# Nanobody variants against a Bacillus acyl carrier protein

This site on a Bacillus acyl carrier protein poses a mixed chemical problem. A helix offers aromatic and aliphatic surface to cover, while neighboring loops present acidic side chains and polar backbone groups that need partners wherever water is displaced.

Target sequence: MEDTNKEKIIQIVWCCVEEVNESLENKIDLKKGLKAHLYDWEGYLDSLGLVSLLVSIEQGLEDELGLSVDLVNLDTMSQHNSPFKTIETLVAYIIECQETLKSLT

Starting nanobody: EVQLLESGGGEVQPGGSLRLSCAASGFFLFDYVMSWYRQAPGKQREWVSVIFLFRARIFAESVKGRFTISRDNAKNTLYLQMSSLRAEDTAVYYCARGDISSPGGDIDSWGQGTLVTVKP

Predicted structure:
Amino acid sequence: MEDTNKEKIIQIVWCCVEEVNESLENKIDLKKGLKAHLYDWEGYLDSLGLVSLLVSIEQGLEDELGLSVDLVNLDTMSQHNSPFKTIETLVAYIIECQETLKSLT
Amino acid sequence: EVQLLESGGGEVQPGGSLRLSCAASGFFLFDYVMSWYRQAPGKQREWVSVIFLFRARIFAESVKGRFTISRDNAKNTLYLQMSSLRAEDTAVYYCARGDISSPGGDIDSWGQGTLVTVKP
């Protein structure tokens, strides 16, 4: 169950990245898999692209897992070491949120 | 030394709004998972909302769409904005700090609480 849930989170995030990537002038390097850069000096998402990605991920998490997480936050978009640097860091952050929710409830 | 001090509670009519504050000292809020809990008379303490280090936010189903959680790092203060308040929201509200050394955000510090009363 936990392995299946982690795999679903990875798939949701990956599909959302593929979708936003279709509209980008400079494409995210998906050949790097989970190490692909999203929103940093090496990534090609701008603020609008990141917001679009996060909104799509929020919808997917709610639809597929019943997890209602508000991920869009202007302060996090301007911070160094943000969880939005790569696909891997974003997935890890979402998994942490879900695990914390289990502990709180 | 870690301290959490809630304020902003009071009496309000149904449909009204309140903003609770939790002033933190002895640590920086932005380093920790922070949450709000509440305890109605005769009931167990229940989770209300959580905000993570990078401001992802999750809400209990009973308050979703009515409450929001935020922090002001310059003031080192956590907030719970409550709107569309109902009689069942009457409780003592507590802010809580998650333990950064524990996966899943176990609570290691509690405030003393602030009472919110929603008159029927």
């Amino acid at each position: 169950m936990e392995d299946t849930n982690k795999e679903k989170i990875i798939q949701i995030v990956w599909c959302c990245v593929e979708e936003v990537n279709e509209s980008l002038e400079n494409k995210i390097d998906l050949k790097k898999g989970l190490k692909a850069h999203l929103y940093d000096w090496e990534g090609y998402l701008d603020s609008l692209g990141l917001v679009s990605l996060l909104v799509s991920i929020e919808q997917g998490l709610e639809d597929e897992l019943g997890l209602s997480v508000d991920l869009v936050n202007l302060d996090t978009m301007s911070q160094h070491n943000s969880p939005f640097k790569t696909i891997e860091t974003l997935v890890a952050y979402i998994i942490e949120c879900q695990e914390t929710l289990k502990s709180l409830t | 030394e870690v301290q959490l001090l809630e304020s902003g509670g009071g009496e309000v009519q149904p449909g009204g709004s309140l903003r609770l504050s939790c002033a933190a000292s002895g640590f920086f809020l932005f380093d920790y998972v922070m949450s709000w809990y509440r305890q109605a008379p005769g009931k167990q303490r229940e989770w209300v909302s959580v905000i993570f280090l990078f401001r992802a936010r999750i809400f209990a189903e009973s308050v979703k769409g009515r409450f929001t959680i935020s922090r002001d790092n310059a003031k080192n203060t956590l907030y719970l904005q409550m709107s569309s308040l109902r009689a069942e929201d009457t409780a003592v509200y507590y802010c809580a700090r998650g333990d950064i050394s524990s996966p899943g955000g176990d609570i290691d510090s509690w405030g003393q609480g602030t009472l919110v009363t929603v008159k029927p």

All structures and binding outcomes here were computed rather than measured. Numbering runs sequentially along each chain, without an antibody scheme. Every mutation was made in the binder, and each mutant was compared with the parent, the best design at that point.

## 1. I58Y

Binder I58, in CDR2, rested against target V69, C97 and L101. Tyrosine was predicted to be damaging, and no reliable pose emerged. Its larger, polar-tipped ring probably fitted this hydrophobic patch poorly.

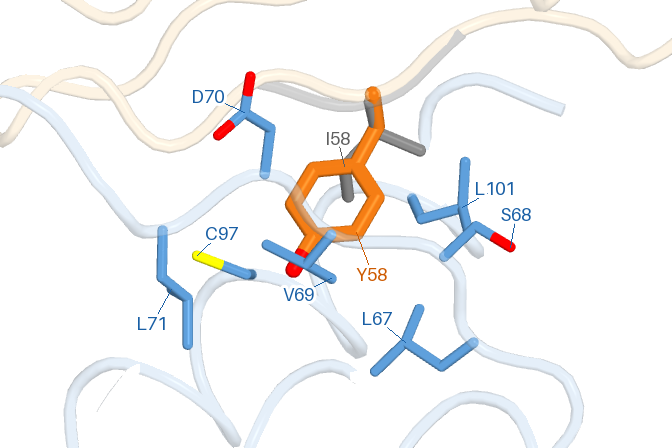
I58Y overlaid on the parent's pose near target V69, C97 and L101, with the old side chain gray, the new one orange and target residues blue. In every panel, a dashed line is a polar contact in that particular model; the description keeps to bonds found in a majority of the models.

## 2. V33D

In CDR1, binder V33 only grazed target T100. The modelled interaction got weaker with aspartate, and the mutant could not be placed confidently. A negative charge near target E96 may have been unfavorable.

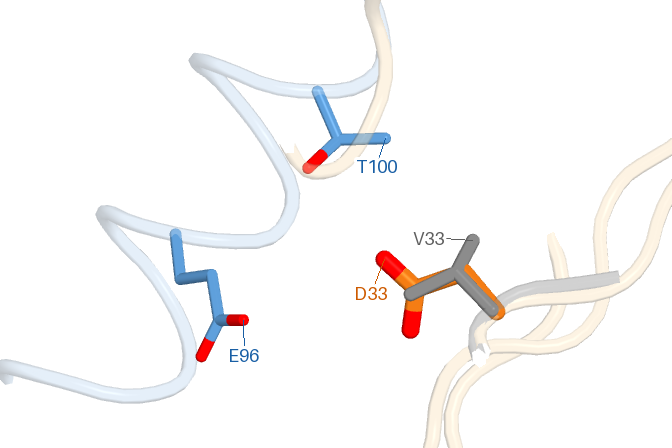
V33D overlaid on the parent's pose beside target E96 and T100.

## 3. F54N

The ring of binder F54, in CDR2, lay against target N81, S82, P83 and Y93. Asparagine was expected to hurt. No dependable complex was obtained, but a small amide presumably could not replace the ring's broad packing surface.

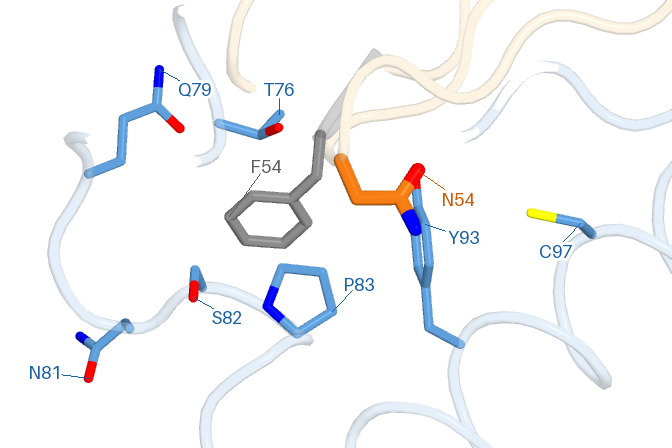
F54N overlaid on the parent's pose among target N81, S82, P83 and Y93.

## 4. G98R

Binder G98, in CDR3, had no consistent contact with the target. Arginine was predicted to be advantageous, and this mutant became the parent. R98 brushed target T100, S103 and L104, and binder F54 gained a backbone hydrogen bond to target Y93. Binder W47 and V50 lost their packing against target T105 and L104, respectively. Such light new contacts did not clearly explain the gain, which may have been indirect.

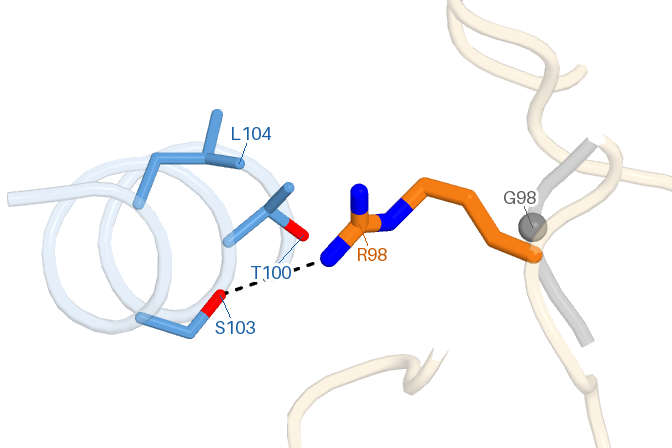
G98R beside target T100, S103 and L104.

## 5. R55G

Binder R55, in CDR2, lay against target N73 and D75 and formed a salt bridge with the latter. With glycine the modelled interaction got much stronger, and the mutation was carried forward alongside G98R.

The salt bridge disappeared, but the G55 backbone hydrogen-bonded to target N73 and Y93. Binder A56 gained packing against target L71, and binder R57 a hydrogen bond to the backbone of target V72. Glycine's small size and conformational freedom probably let the loop settle closer.

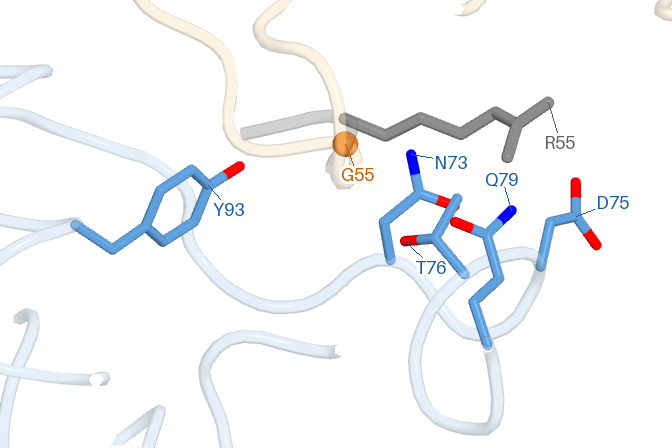
R55G with target N73, D75 and Y93.

## 6. G55P

The parent's G55 bonded through its backbone to target N73 and Y93. Proline was predicted to be very harmful. It packed against target N73 and T76 without those hydrogen bonds. Binder F54 also lost a backbone bond to target T76, and binder A56 its contact with target L71. Proline lacks an amide hydrogen and restricts the backbone, costs that apparently outweighed gains elsewhere, including a salt bridge from binder K64 to target E62.

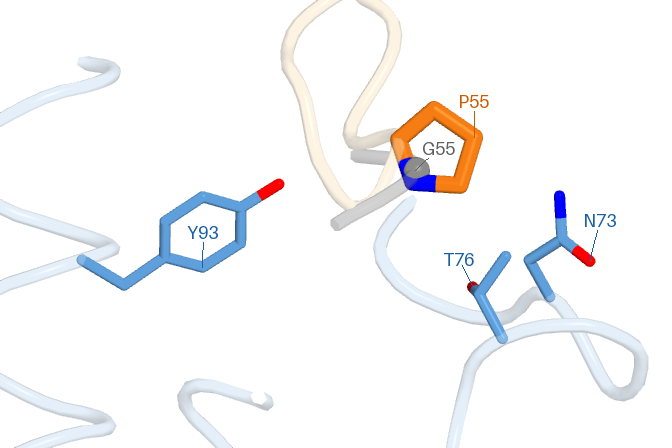
G55P with target N73, T76 and Y93.

## 7. F59Y

Binder F59, in CDR2, made only glancing contact with target D70. Adding a hydroxyl was expected to hurt. Y59 touched D70 just as lightly, while binder V50 and I58 gained packing against target L104 and C97, respectively. These contacts did not explain the decline.

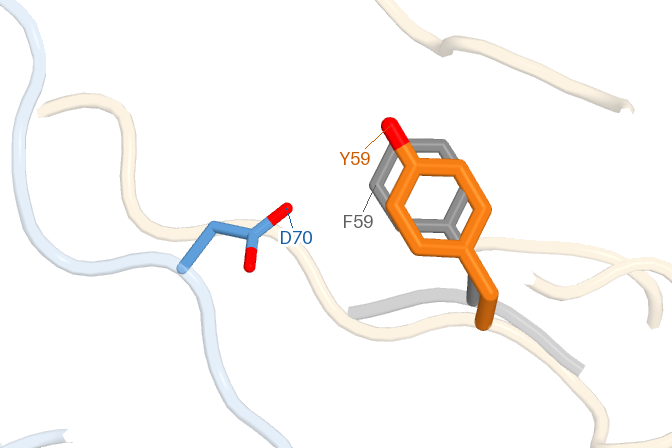
F59Y beside target D70.

## 8. A56R

Binder A56, in CDR2, nestled against target L71 and Y93, with a backbone hydrogen bond to the latter. Arginine was predicted to be severely damaging and yielded no trustworthy pose. The snug, largely nonpolar space probably could not accommodate a long, charged side chain.

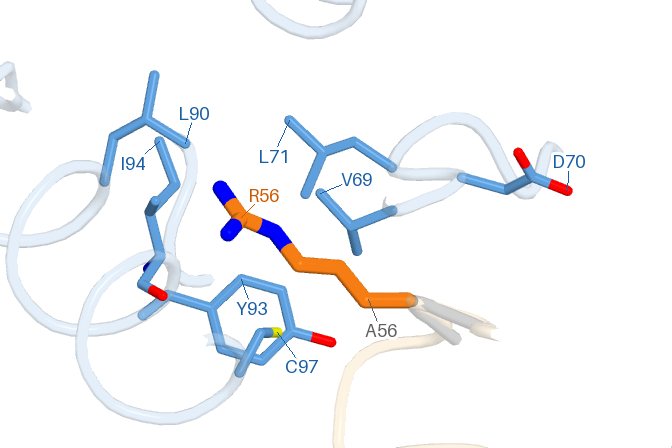
A56R overlaid on the parent's pose near target L71, Y93 and C97.

## 9. R57T

Binder R57, in CDR2, packed against target D70, paired with it backbone to backbone, and hydrogen-bonded to the backbone of target V72. Threonine was predicted to be tolerated, with no clear gain, so the parent kept arginine. Of those contacts only the backbone pairing survived, suggesting that the main chain mattered most here.

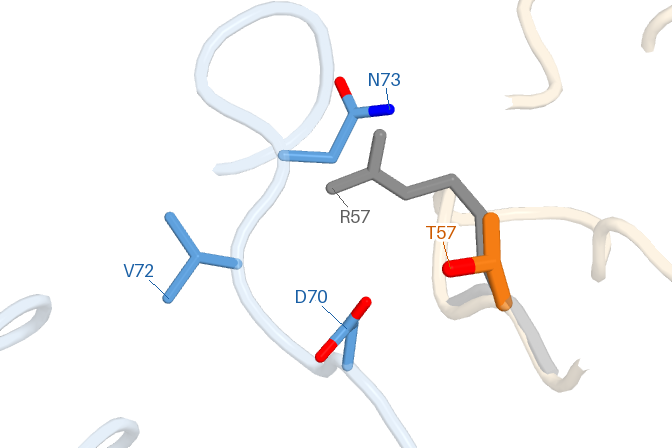
R57T with target D70, V72 and N73.

## 10. V33T

In the current parent, binder V33 lightly touched target E96. The modelled interaction was essentially unchanged with threonine, and valine was retained. T33 made the same marginal contact. Being neutral and shaped like valine, threonine plausibly avoided the penalty seen with aspartate.

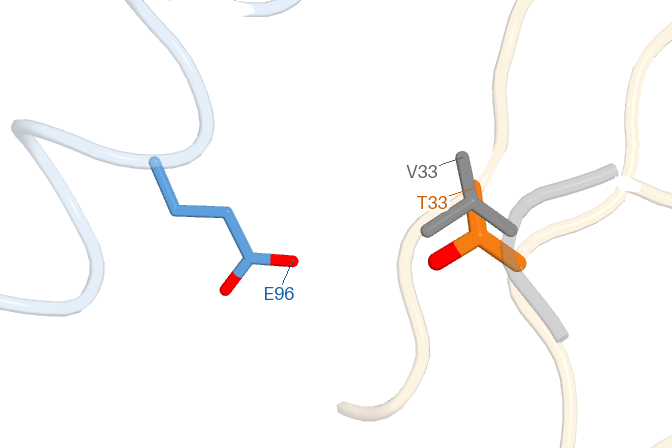
V33T beside target E96.

## 11. A56Y

The methyl group of binder A56 sat against target L71 and Y93. With tyrosine, the modelled interaction got much weaker. Y56 instead packed against target V69, D70 and C97 and hydrogen-bonded to the backbone of target S68. Binder F54 exchanged its backbone bonds to target T76 and Y93 for one to target D75. Binder W47 lost contact with target L101, while binder P103 reached target I95 and E99. The bulky ring seemed to force a less favorable seating despite the new contacts.

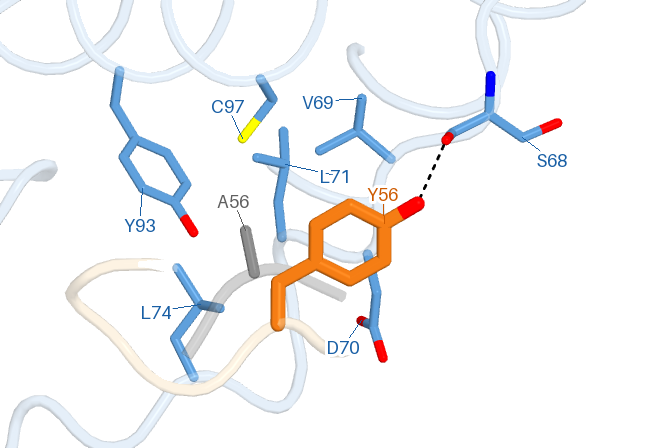
A56Y among target S68, V69, D70, L71, Y93 and C97.

## 12. G55H

Binder G55 engaged target N73 and Y93 through its main chain. Histidine was predicted to be harmful. H55 hydrogen-bonded to target N73 and packed against it and T76, but the bond to Y93 was gone. Binder A56 and R57 also lost their respective contacts with target L71 and V72, suggesting that the side chain held the loop away.

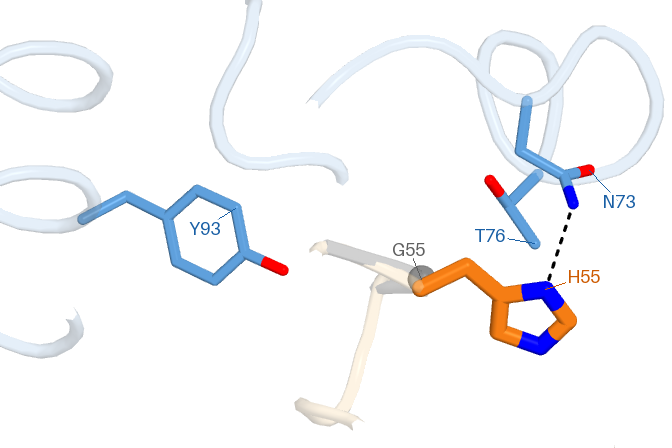
G55H with target N73, T76 and Y93.

## 13. G55L

Leucine next replaced binder G55, the backbone partner of target N73 and Y93. This mutation was expected to hurt greatly. L55 packed against target N73 and T76 and kept the backbone bond to Y93. The bond to N73 was lost, as was that from binder R57 to target V72. Added packing again appeared to be a poor exchange for glycine's close fit.

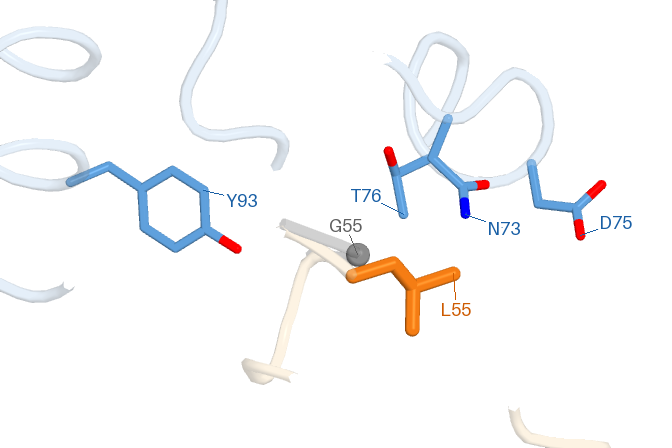
G55L with target N73, D75, T76 and Y93.

## 14. F52Y

Binder F52, in CDR2, covered target Y93, E96, C97 and T100 on the helix. Tyrosine was predicted to be highly damaging, and the binding geometry was left uncertain. The extra hydroxyl may have lacked either room or a hydrogen-bond partner.

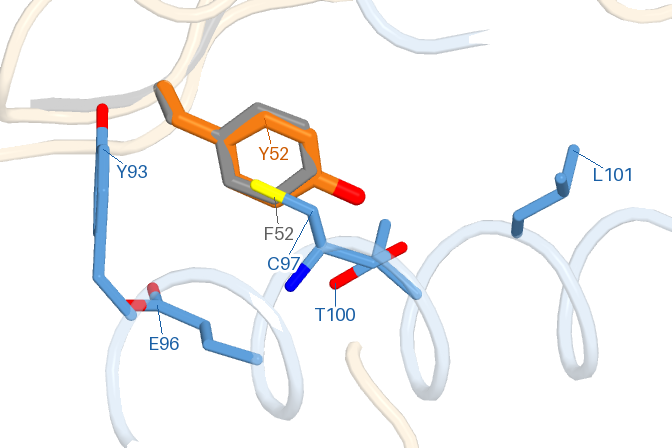
F52Y overlaid on the parent's pose against target Y93, E96, C97 and T100.

## 15. A56G

This mutation removed the methyl that binder A56 placed against target L71 and Y93. The modelled interaction became far weaker. G56 kept its backbone bond to target Y93 but lost the packing, and binder F54 lost its own backbone bond to that tyrosine. Together with the arginine and tyrosine mutants, this suggested a small space that needed filling without crowding.

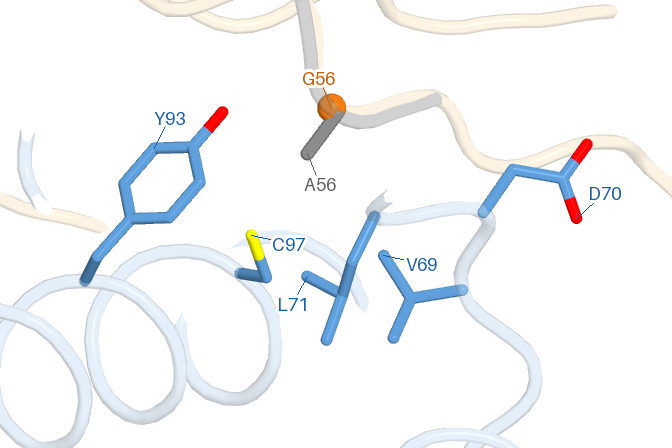
A56G near target L71 and Y93.

## 16. F54R

Binder F54 contacted target N81, S82, P83 and Y93, while its backbone hydrogen-bonded to target T76 and Y93. Arginine was predicted to be very harmful, and no convincing pose was found. Like asparagine, it was probably too polar and poorly shaped to stand in for a phenyl ring.

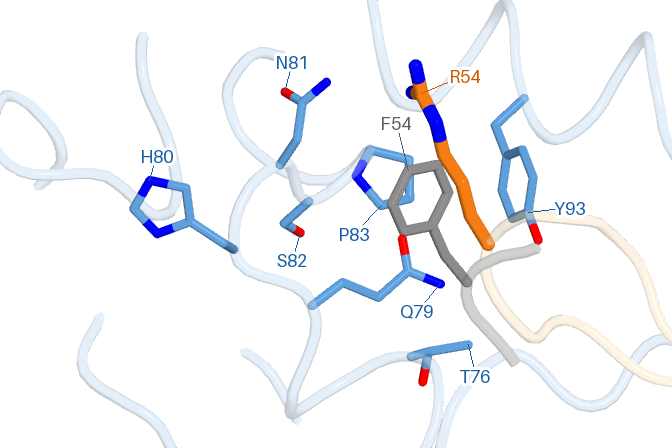
F54R overlaid on the parent's pose near target T76, N81, S82, P83 and Y93.

## The best design and what the target favors

The best variant carried R55G and G98R. It was predicted to bind far better than the starting nanobody, with moderate confidence in the modelled interface.

Final sequence: EVQLLESGGGEVQPGGSLRLSCAASGFFLFDYVMSWYRQAPGKQREWVSVIFLFGARIFAESVKGRFTISRDNAKNTLYLQMSSLRAEDTAVYYCARRDISSPGGDIDSWGQGTLVTVKP

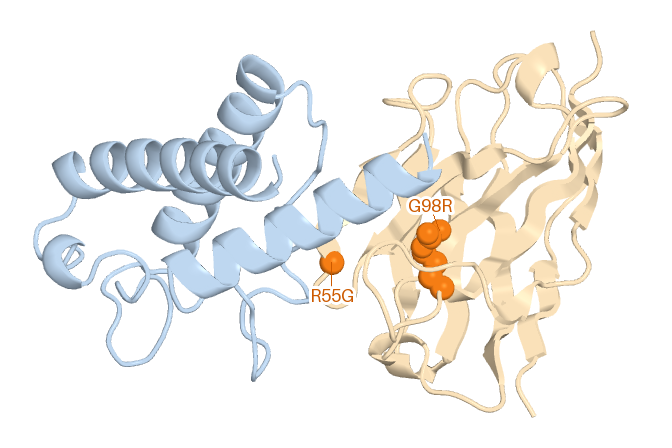
The final complex, with the target pale blue, the binder pale orange and the changes at R55G and G98R marked by orange spheres.

CDR2 carried most of the interface. The predictions favored phenylalanine at binder positions 52 and 54, on either hand of target Y93, and isoleucine at 58 against target V69 and L101. They preferred glycine at 55 for close backbone hydrogen bonding and alanine at 56 for compact packing. At 57, arginine or threonine preserved the backbone pairing with target D70.

Outside CDR2, the predictions favored arginine over glycine at binder position 98 and accepted valine or threonine at 33. Binder W47, K64 and G104 supplied further contacts but were never varied.

The changes to avoid in the binder, according to the predictions, were adding a side chain at 55, enlarging or shrinking 56, placing polar residues at 54, introducing aspartate at 33, and substituting tyrosine at 52, 58 or 59.